Changing a nanobody against a DUF3800 domain-containing protein

The target was a DUF3800 domain-containing protein from the FCB group of bacteria.

Target sequence: MYLMYVDESGDTGLVNSPTRYFILTGIVFHELRWTNILSDLVAFRKSLRDSKGLKLREEIHAKDFINKPGALMRIQRNDRVDILKKCIVWLNSQSDVSVFSIVVDKQGKTGDIFELAWNALIMRFENTIRYKNFPGPQNADDRGIVFSDNTDGAKLTKLIRKMRHYNTIPNTGNLYGGGYRNMRLQYLIEDPIMRDSANSLMHQIADVTAYMIRQKYEPNAYMKKKAGQTMYKKLEDVALKVASKNNDFGLVEL

Starting nanobody, numbered sequentially like the target: QVKLQQSGGGLVQPGGSLRLSCAASESLFRGGSLGWYRQAPGNQRELVATIFGGGAKDYADSVKGRFTISRDNAKNTVYLQMNNLEPGDTAVYYCNLFRLTGDMRDLDYWGQGTQVTVSS

Modelled complex:
Amino acid sequence: MYLMYVDESGDTGLVNSPTRYFILTGIVFHELRWTNILSDLVAFRKSLRDSKGLKLREEIHAKDFINKPGALMRIQRNDRVDILKKCIVWLNSQSDVSVFSIVVDKQGKTGDIFELAWNALIMRFENTIRYKNFPGPQNADDRGIVFSDNTDGAKLTKLIRKMRHYNTIPNTGNLYGGGYRNMRLQYLIEDPIMRDSANSLMHQIADVTAYMIRQKYEPNAYMKKKAGQTMYKKLEDVALKVASKNNDFGLVEL
Amino acid sequence: QVKLQQSGGGLVQPGGSLRLSCAASESLFRGGSLGWYRQAPGNQRELVATIFGGGAKDYADSVKGRFTISRDNAKNTVYLQMNNLEPGDTAVYYCNLFRLTGDMRDLDYWGQGTQVTVSS
Repeated sequence: MYLMYVDESGDTGLVNSPTRYFILTGIVFHELRWTNILSDLVAFRKSLRDSKGLKLREEIHAKDFINKPGALMRIQRNDRVDILKKCIVWLNSQSDVSVFSIVVDKQGKTGDIFELAWNALIMRFENTIRYKNFPGPQNADDRGIVFSDNTDGAKLTKLIRKMRHYNTIPNTGNLYGGGYRNMRLQYLIEDPIMRDSANSLMHQIADVTAYMIRQKYEPNAYMKKKAGQTMYKKLEDVALKVASKNNDFGLVEL
Repeated sequence: QVKLQQSGGGLVQPGGSLRLSCAASESLFRGGSLGWYRQAPGNQRELVATIFGGGAKDYADSVKGRFTISRDNAKNTVYLQMNNLEPGDTAVYYCNLFRLTGDMRDLDYWGQGTQVTVSS
């Protein structure tokens, strides 16, 4: 079974939105890797405690880390940025982990940004399972499960249930001869599982990843000074290259 | 029973080099994250370098560019290569191994310590 941990950066609003881009990031690995990855993530957090004074129970939330640190002001801003970089470097070192992101440029778009982005993310996850394109363990009957943080859980659940009955995909290329086909979800089990990021270290890594990917497209002034626009390149070794046609970083630009 | 066996260390002149070693059993070493800490007299213990189970490395700012952490999985050993040593590097150096077991228990072991003295 494949586990996908999802977090977002930006918002889905089209009117008076503070952000142009909406990012969904999925971090995927097989359940047989779970104990080793979690053990290494706990070791990484202990290292941040011992080197930077970040307590184990203090949440890494990238936006707040930079702009609204609260009690984390005791950690210098440069050290808070360094923590975010170290999260990316740590993630890139993992074996049998895949990372991909949906990047929605909201400029000129109409319709539901949430559904557009989540449909794309779920289809990439589904198809990568279907075609056995994830690294690491592969079993003939492997399925997938989705863990999400800080999203509209009811809306996401409704979308995924709909996609199990009706998921119309345009036919492209000569193989299908044009028109549309119904690509119902066959490999995802259960409704999406909502996790509070304060209780999920893996979602905190997904949050940092989504934030750093958004800095490629619309960096804030401080992150620009810290080369934040190029931080996504440090994910080269874990990027799910089959997810994207136009780049090697698993960025699905919509 | 000794879980982590340290070797290396000693007296060296400023600008010199030393290599510290820390060996573990295969069962502890596999999937473990290993770190080096140091403690000078009158100071708190500080993290010097870490090599995570996934292979990521991290260094304290005071040693970055001078120290290199590495692991040899065939020998179940982690190394700290210390170059361009300074008197401020004088301390007792401890290796640490951390991992979670399959039943989510912490394994957190420390080596016996080794003295490093940088003096002219």

The structures and effects on binding described here were computed, so they are plausible guesses rather than measurements.

The first variant, D106E, was a better predicted binder than the starting design. In the binder's CDR3, Asp106 had only grazed the target's Lys46, whereas Glu106 formed a salt bridge with it. The extra methylene presumably brought the carboxylate within reach, and the change was kept.

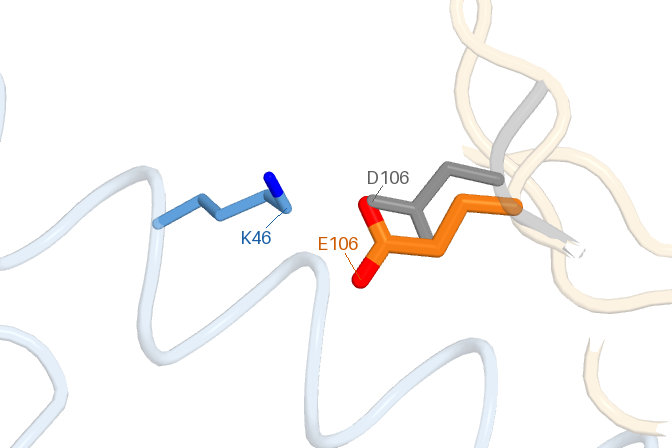
D106E beside target Lys46, with the old side chain in gray, the new one in orange and target residues in blue. Each close-up shows one of several predicted models, with close polar atoms joined by dashes; the text follows the consensus of the predictions, so the two can differ.

Next, G53A in CDR2 was predicted to improve binding further. Gly53 had made a backbone hydrogen bond to the target's Asp40. Alanine preserved that bond and also rested against Asp40, suggesting there was room for a methyl group. This change was carried forward too.

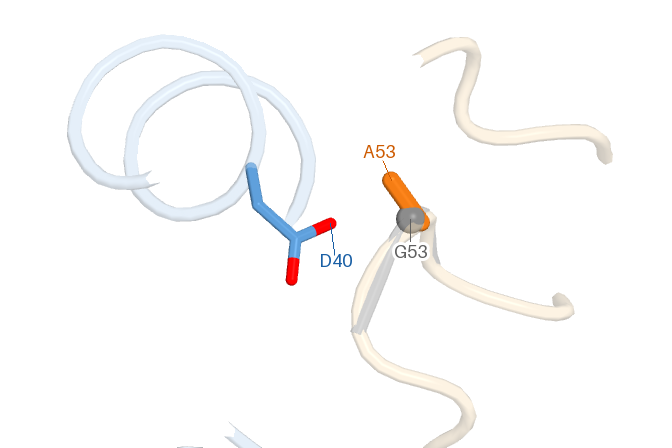
G53A beside target Asp40.

G31N + D58T gave a much poorer predicted binder than the best design so far. Gly31 in CDR1 had lain at the edge of target Ser39, and Asp58 in CDR2 had formed a salt bridge with target Lys86. The variant could not be placed reliably on the target, and either change might have been responsible.

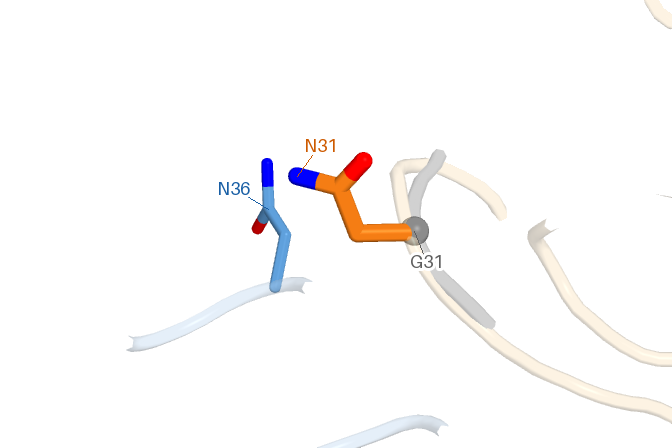
G31N near target Asn36, with the variant laid onto the earlier design's pose.

G31I was predicted to be strongly deleterious. Ile31 found no lasting contact with the target. Elsewhere, binder Ser33 lost its hydrogen bond to target Asp40 and binder Leu100 traded target Leu38 for Val42, although binder Asp61 gained a salt bridge with target Lys52. CDR1 may need the flexibility of glycine here.

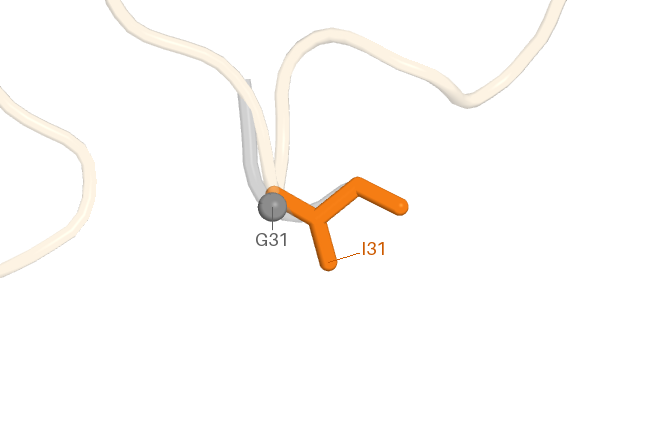
G31I, with no target residue close enough to be drawn.

D58N was predicted to impair binding severely. Removing the charge cost the salt bridge with target Lys86, and Asn58 instead hydrogen-bonded to target Ser47 and Ser51. The nanobody shifted, and its Ala53 no longer rested against Asp40. In this setting, the new bonds apparently did not make up for the losses.

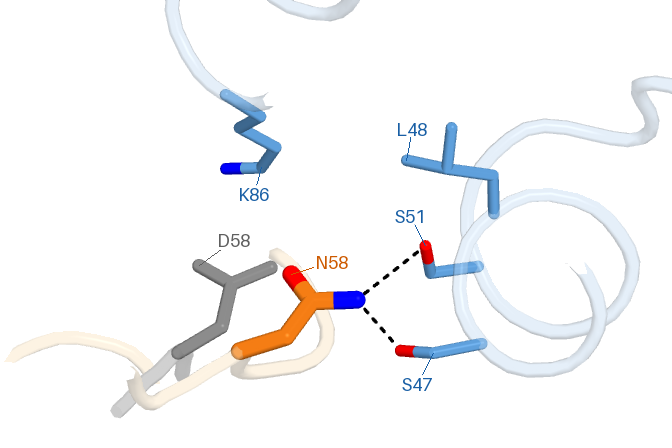
D58N among target Ser47, Leu48, Ser51 and Lys86.

In CDR3, L100R yielded a poorer predicted binder. Leu100 had lain against target Leu38 and Ser39, with a backbone hydrogen bond to the latter. Arginine retained the Ser39 contacts but exchanged Leu38 for Val42. A charged side chain probably suited this partly hydrophobic patch less well.

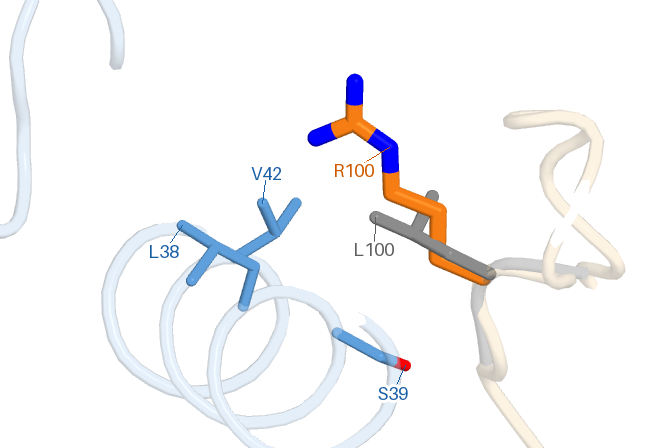
L100R beside target Leu38, Ser39 and Val42.

S33K was expected to impair binding greatly. A lysine near the target's Asp40 might seem attractive, but no salt bridge appeared. Serine's hydrogen bond to Asp40 was lost, Lys33 leaned on target Ala43, and binder Phe52 came against Asp40. Lysine was probably too long for this site.

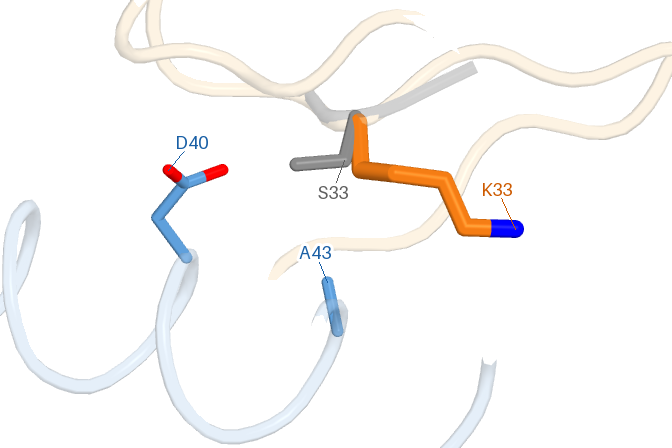
S33K beside target Asp40 and Ala43.

With G54H, the nanobody was a far poorer predicted binder. Gly54 in CDR2 had bonded to target Asp40 through its backbone. Histidine made hydrogen bonds and close contacts with both Asp40 and target Gln94, but binder Phe52 lost touch with target Trp90. The added bulk may have disturbed the loop, so that more local contact came at the expense of aromatic packing.

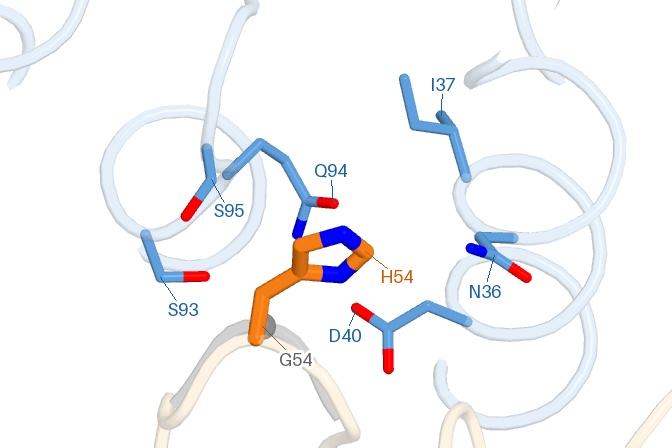
G54H among target Asn36, Ile37, Asp40, Ser93, Gln94 and Ser95.

S33N + A56H was predicted to be highly deleterious. Ser33 had bonded to target Asp40, while Ala56 in CDR2 had skimmed target Val89, Trp90 and Ser93. With both enlarged, no dependable binding arrangement emerged. Crowding was plausible, but could not be assigned to either change.

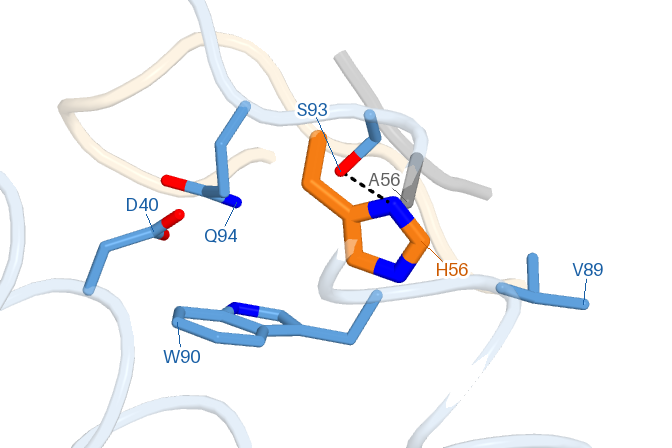
A56H among target Asp40, Val89, Trp90, Ser93 and Gln94.

D58N + G102E made a better predicted binder and became the best design so far. Asn58 again gave up the Lys86 salt bridge and bonded to target Ser47 and Ser51, now including the Ser47 backbone. In CDR3, where Gly102 had hardly reached target Thr35, glutamate lay against it and formed a hydrogen bond. Binder Thr50 gained a hydrogen bond and packing with Ser47, and binder Leu47 reached Ser51, while Ala53 lost its packing on Asp40 and Gly54 its bond to that residue. Since D58N alone had fared badly, its effect seemed to depend on the accompanying change. G102E was never tried alone.

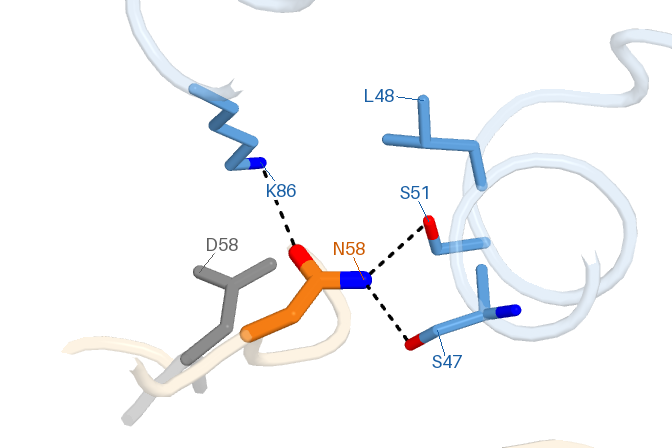
D58N among target Ser47, Leu48, Ser51 and Lys86.

F98V was predicted to impair binding sharply. The ring of Phe98 in CDR3 had covered target Val42, Ala43 and Lys46, and with valine the model found no convincing placement for the nanobody. The shorter, branched side chain probably could not span that stretch of helix.

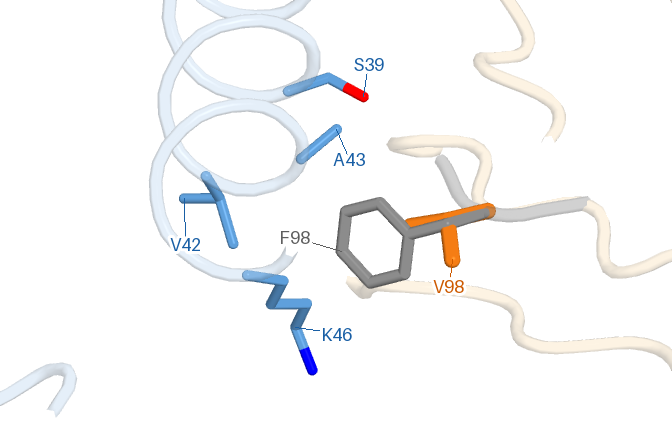
F98V near target Ser39, Val42, Ala43 and Lys46, with the variant laid onto the earlier design's pose.

G54D produced a much poorer predicted binder, also without a reliable placement. By now Gly54 only brushed target Asp40 and Ser93. Repulsion from Asp40 may have contributed, but histidine had also fared badly here, suggesting that the loop needed glycine's small size or backbone freedom.

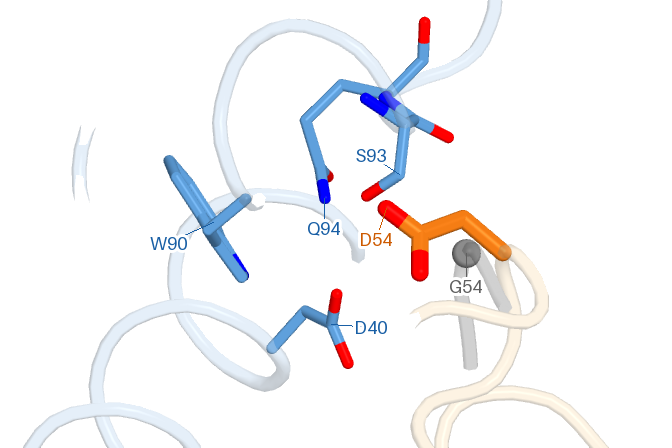
G54D near target Asp40, Trp90, Ser93 and Gln94, with the variant laid onto the earlier design's pose.

E102R was predicted to be neutral, and glutamate stayed. Arginine reversed the charge and gave up the hydrogen bond and packing with target Thr35, which it scarcely touched. Those contacts therefore did not readily explain the earlier gain from D58N + G102E.

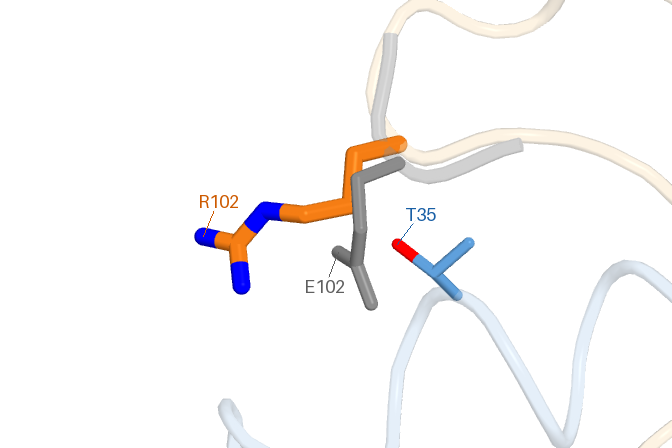
E102R beside target Thr35.

For L100K, the prediction was strongly deleterious. Like arginine, lysine kept the backbone bond to target Ser39 and lay against Ser39 and Val42 while leaving Leu38. This time the nanobody also shifted, and its Asn58 lost the bond to the target's Ser47 backbone. Both replacements pointed to a preference for a hydrophobic side chain against Leu38.

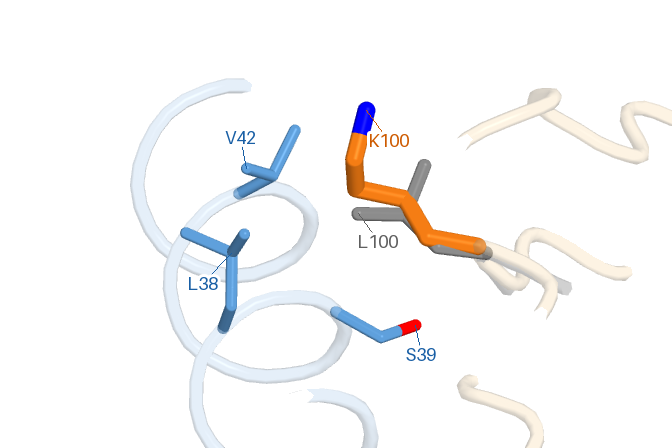
L100K beside target Leu38, Ser39 and Val42.

E106Q was predicted to leave binding essentially unchanged and was not adopted. The salt bridge with target Lys46 became a hydrogen bond. Glutamine is as long as glutamate, and the shorter aspartate had done less well, so reach seemed to matter more than charge.

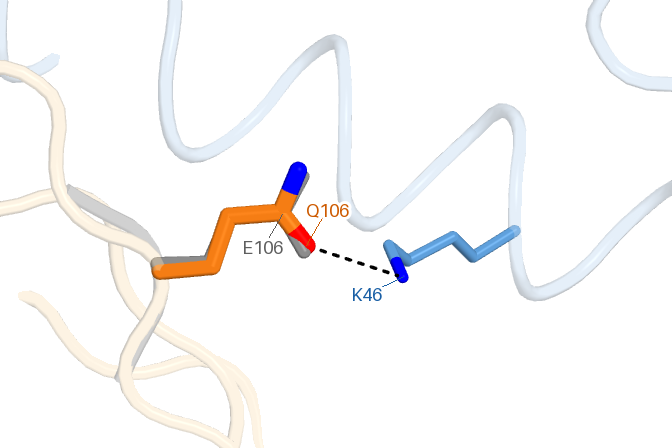
E106Q beside target Lys46.

F52E was predicted to impair binding heavily. Phe52 in CDR2 had nestled against target Ala43, Phe44, Ser47 and Trp90, and the glutamate variant had no trustworthy position on the target. A carboxylate was presumably ill suited to this largely nonpolar, aromatic surface.

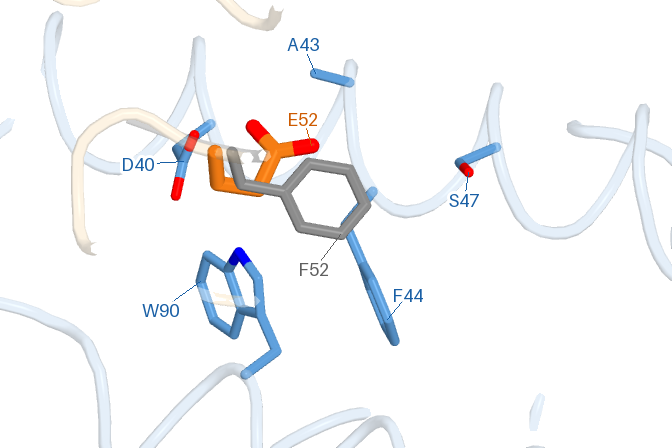
F52E near target Asp40, Ala43, Phe44, Ser47 and Trp90, with the variant laid onto the earlier design's pose.

T101D + M104L, both in CDR3, was predicted to be roughly neutral and was not kept. Residue 101 remained only marginally in touch with target Thr35. Leu104 still lay against target Trp34 but missed Leu38, which methionine had reached. Binder Ser33 lost its bond to Asp40, and binder Glu102 its contacts with Thr35. The contacts did not explain why these losses cost so little.

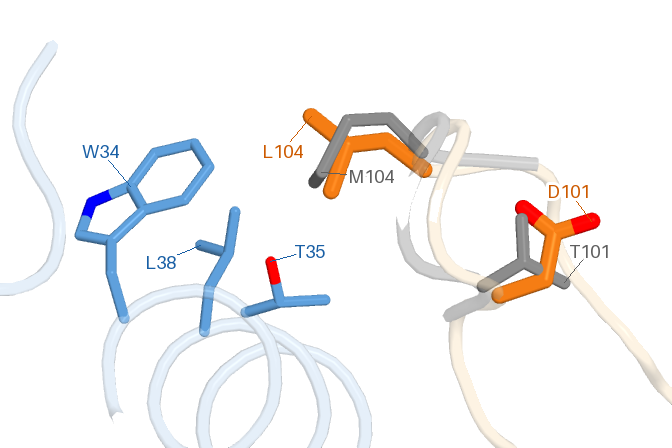
T101D + M104L near target Trp34, Thr35 and Leu38.

The best design overall carried G53A + D58N + G102E + D106E. It was a far better predicted binder than the starting nanobody, with a confidently modelled interface.

Final sequence: QVKLQQSGGGLVQPGGSLRLSCAASESLFRGGSLGWYRQAPGNQRELVATIFAGGAKNYADSVKGRFTISRDNAKNTVYLQMNNLEPGDTAVYYCNLFRLTEDMRELDYWGQGTQVTVSS

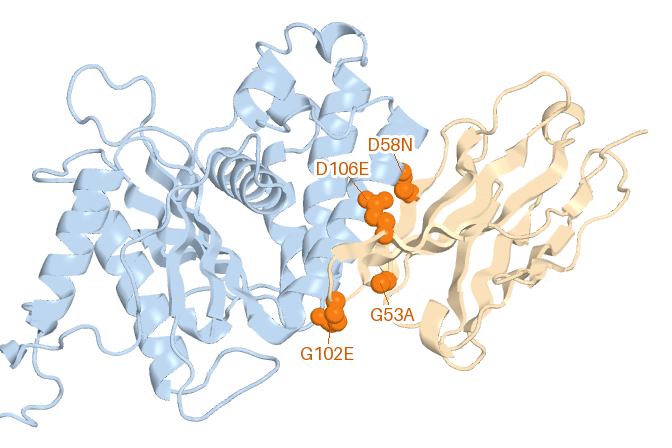
The final complex, with the target in pale blue, the binder in pale orange and side chains that differ from the start as orange spheres.

On this helical surface, the predictions favored a hydrophobic core of binder side chains: Phe52 against the target's Ala43, Phe44, Ser47 and Trp90, Phe98 across its Val42, Ala43 and Lys46, and Leu100 against its Leu38. Charging position 52, shrinking 98 or putting a positive charge at 100 was disfavored. Around the target's Asp40, they favored small binder residues, with serine at 33, alanine at 53 and glycine at 54, along with glycine at nearby 31.

At the rim, the predictions favored glutamate or glutamine at binder position 106, long enough to reach target Lys46. Binder Asn58, alongside Thr50, bonded with the target's Ser47 and Ser51 region, but was favored only when introduced with G102E, even though position 102 later accepted arginine. The framework's Tyr37 and Leu47 met target Asp50, and its Asp61 paired with target Lys52, but none was varied. Overall, the predictions favored preserving the hydrophobic core, avoiding bulk near Asp40 and giving polar side chains enough length to meet their partners.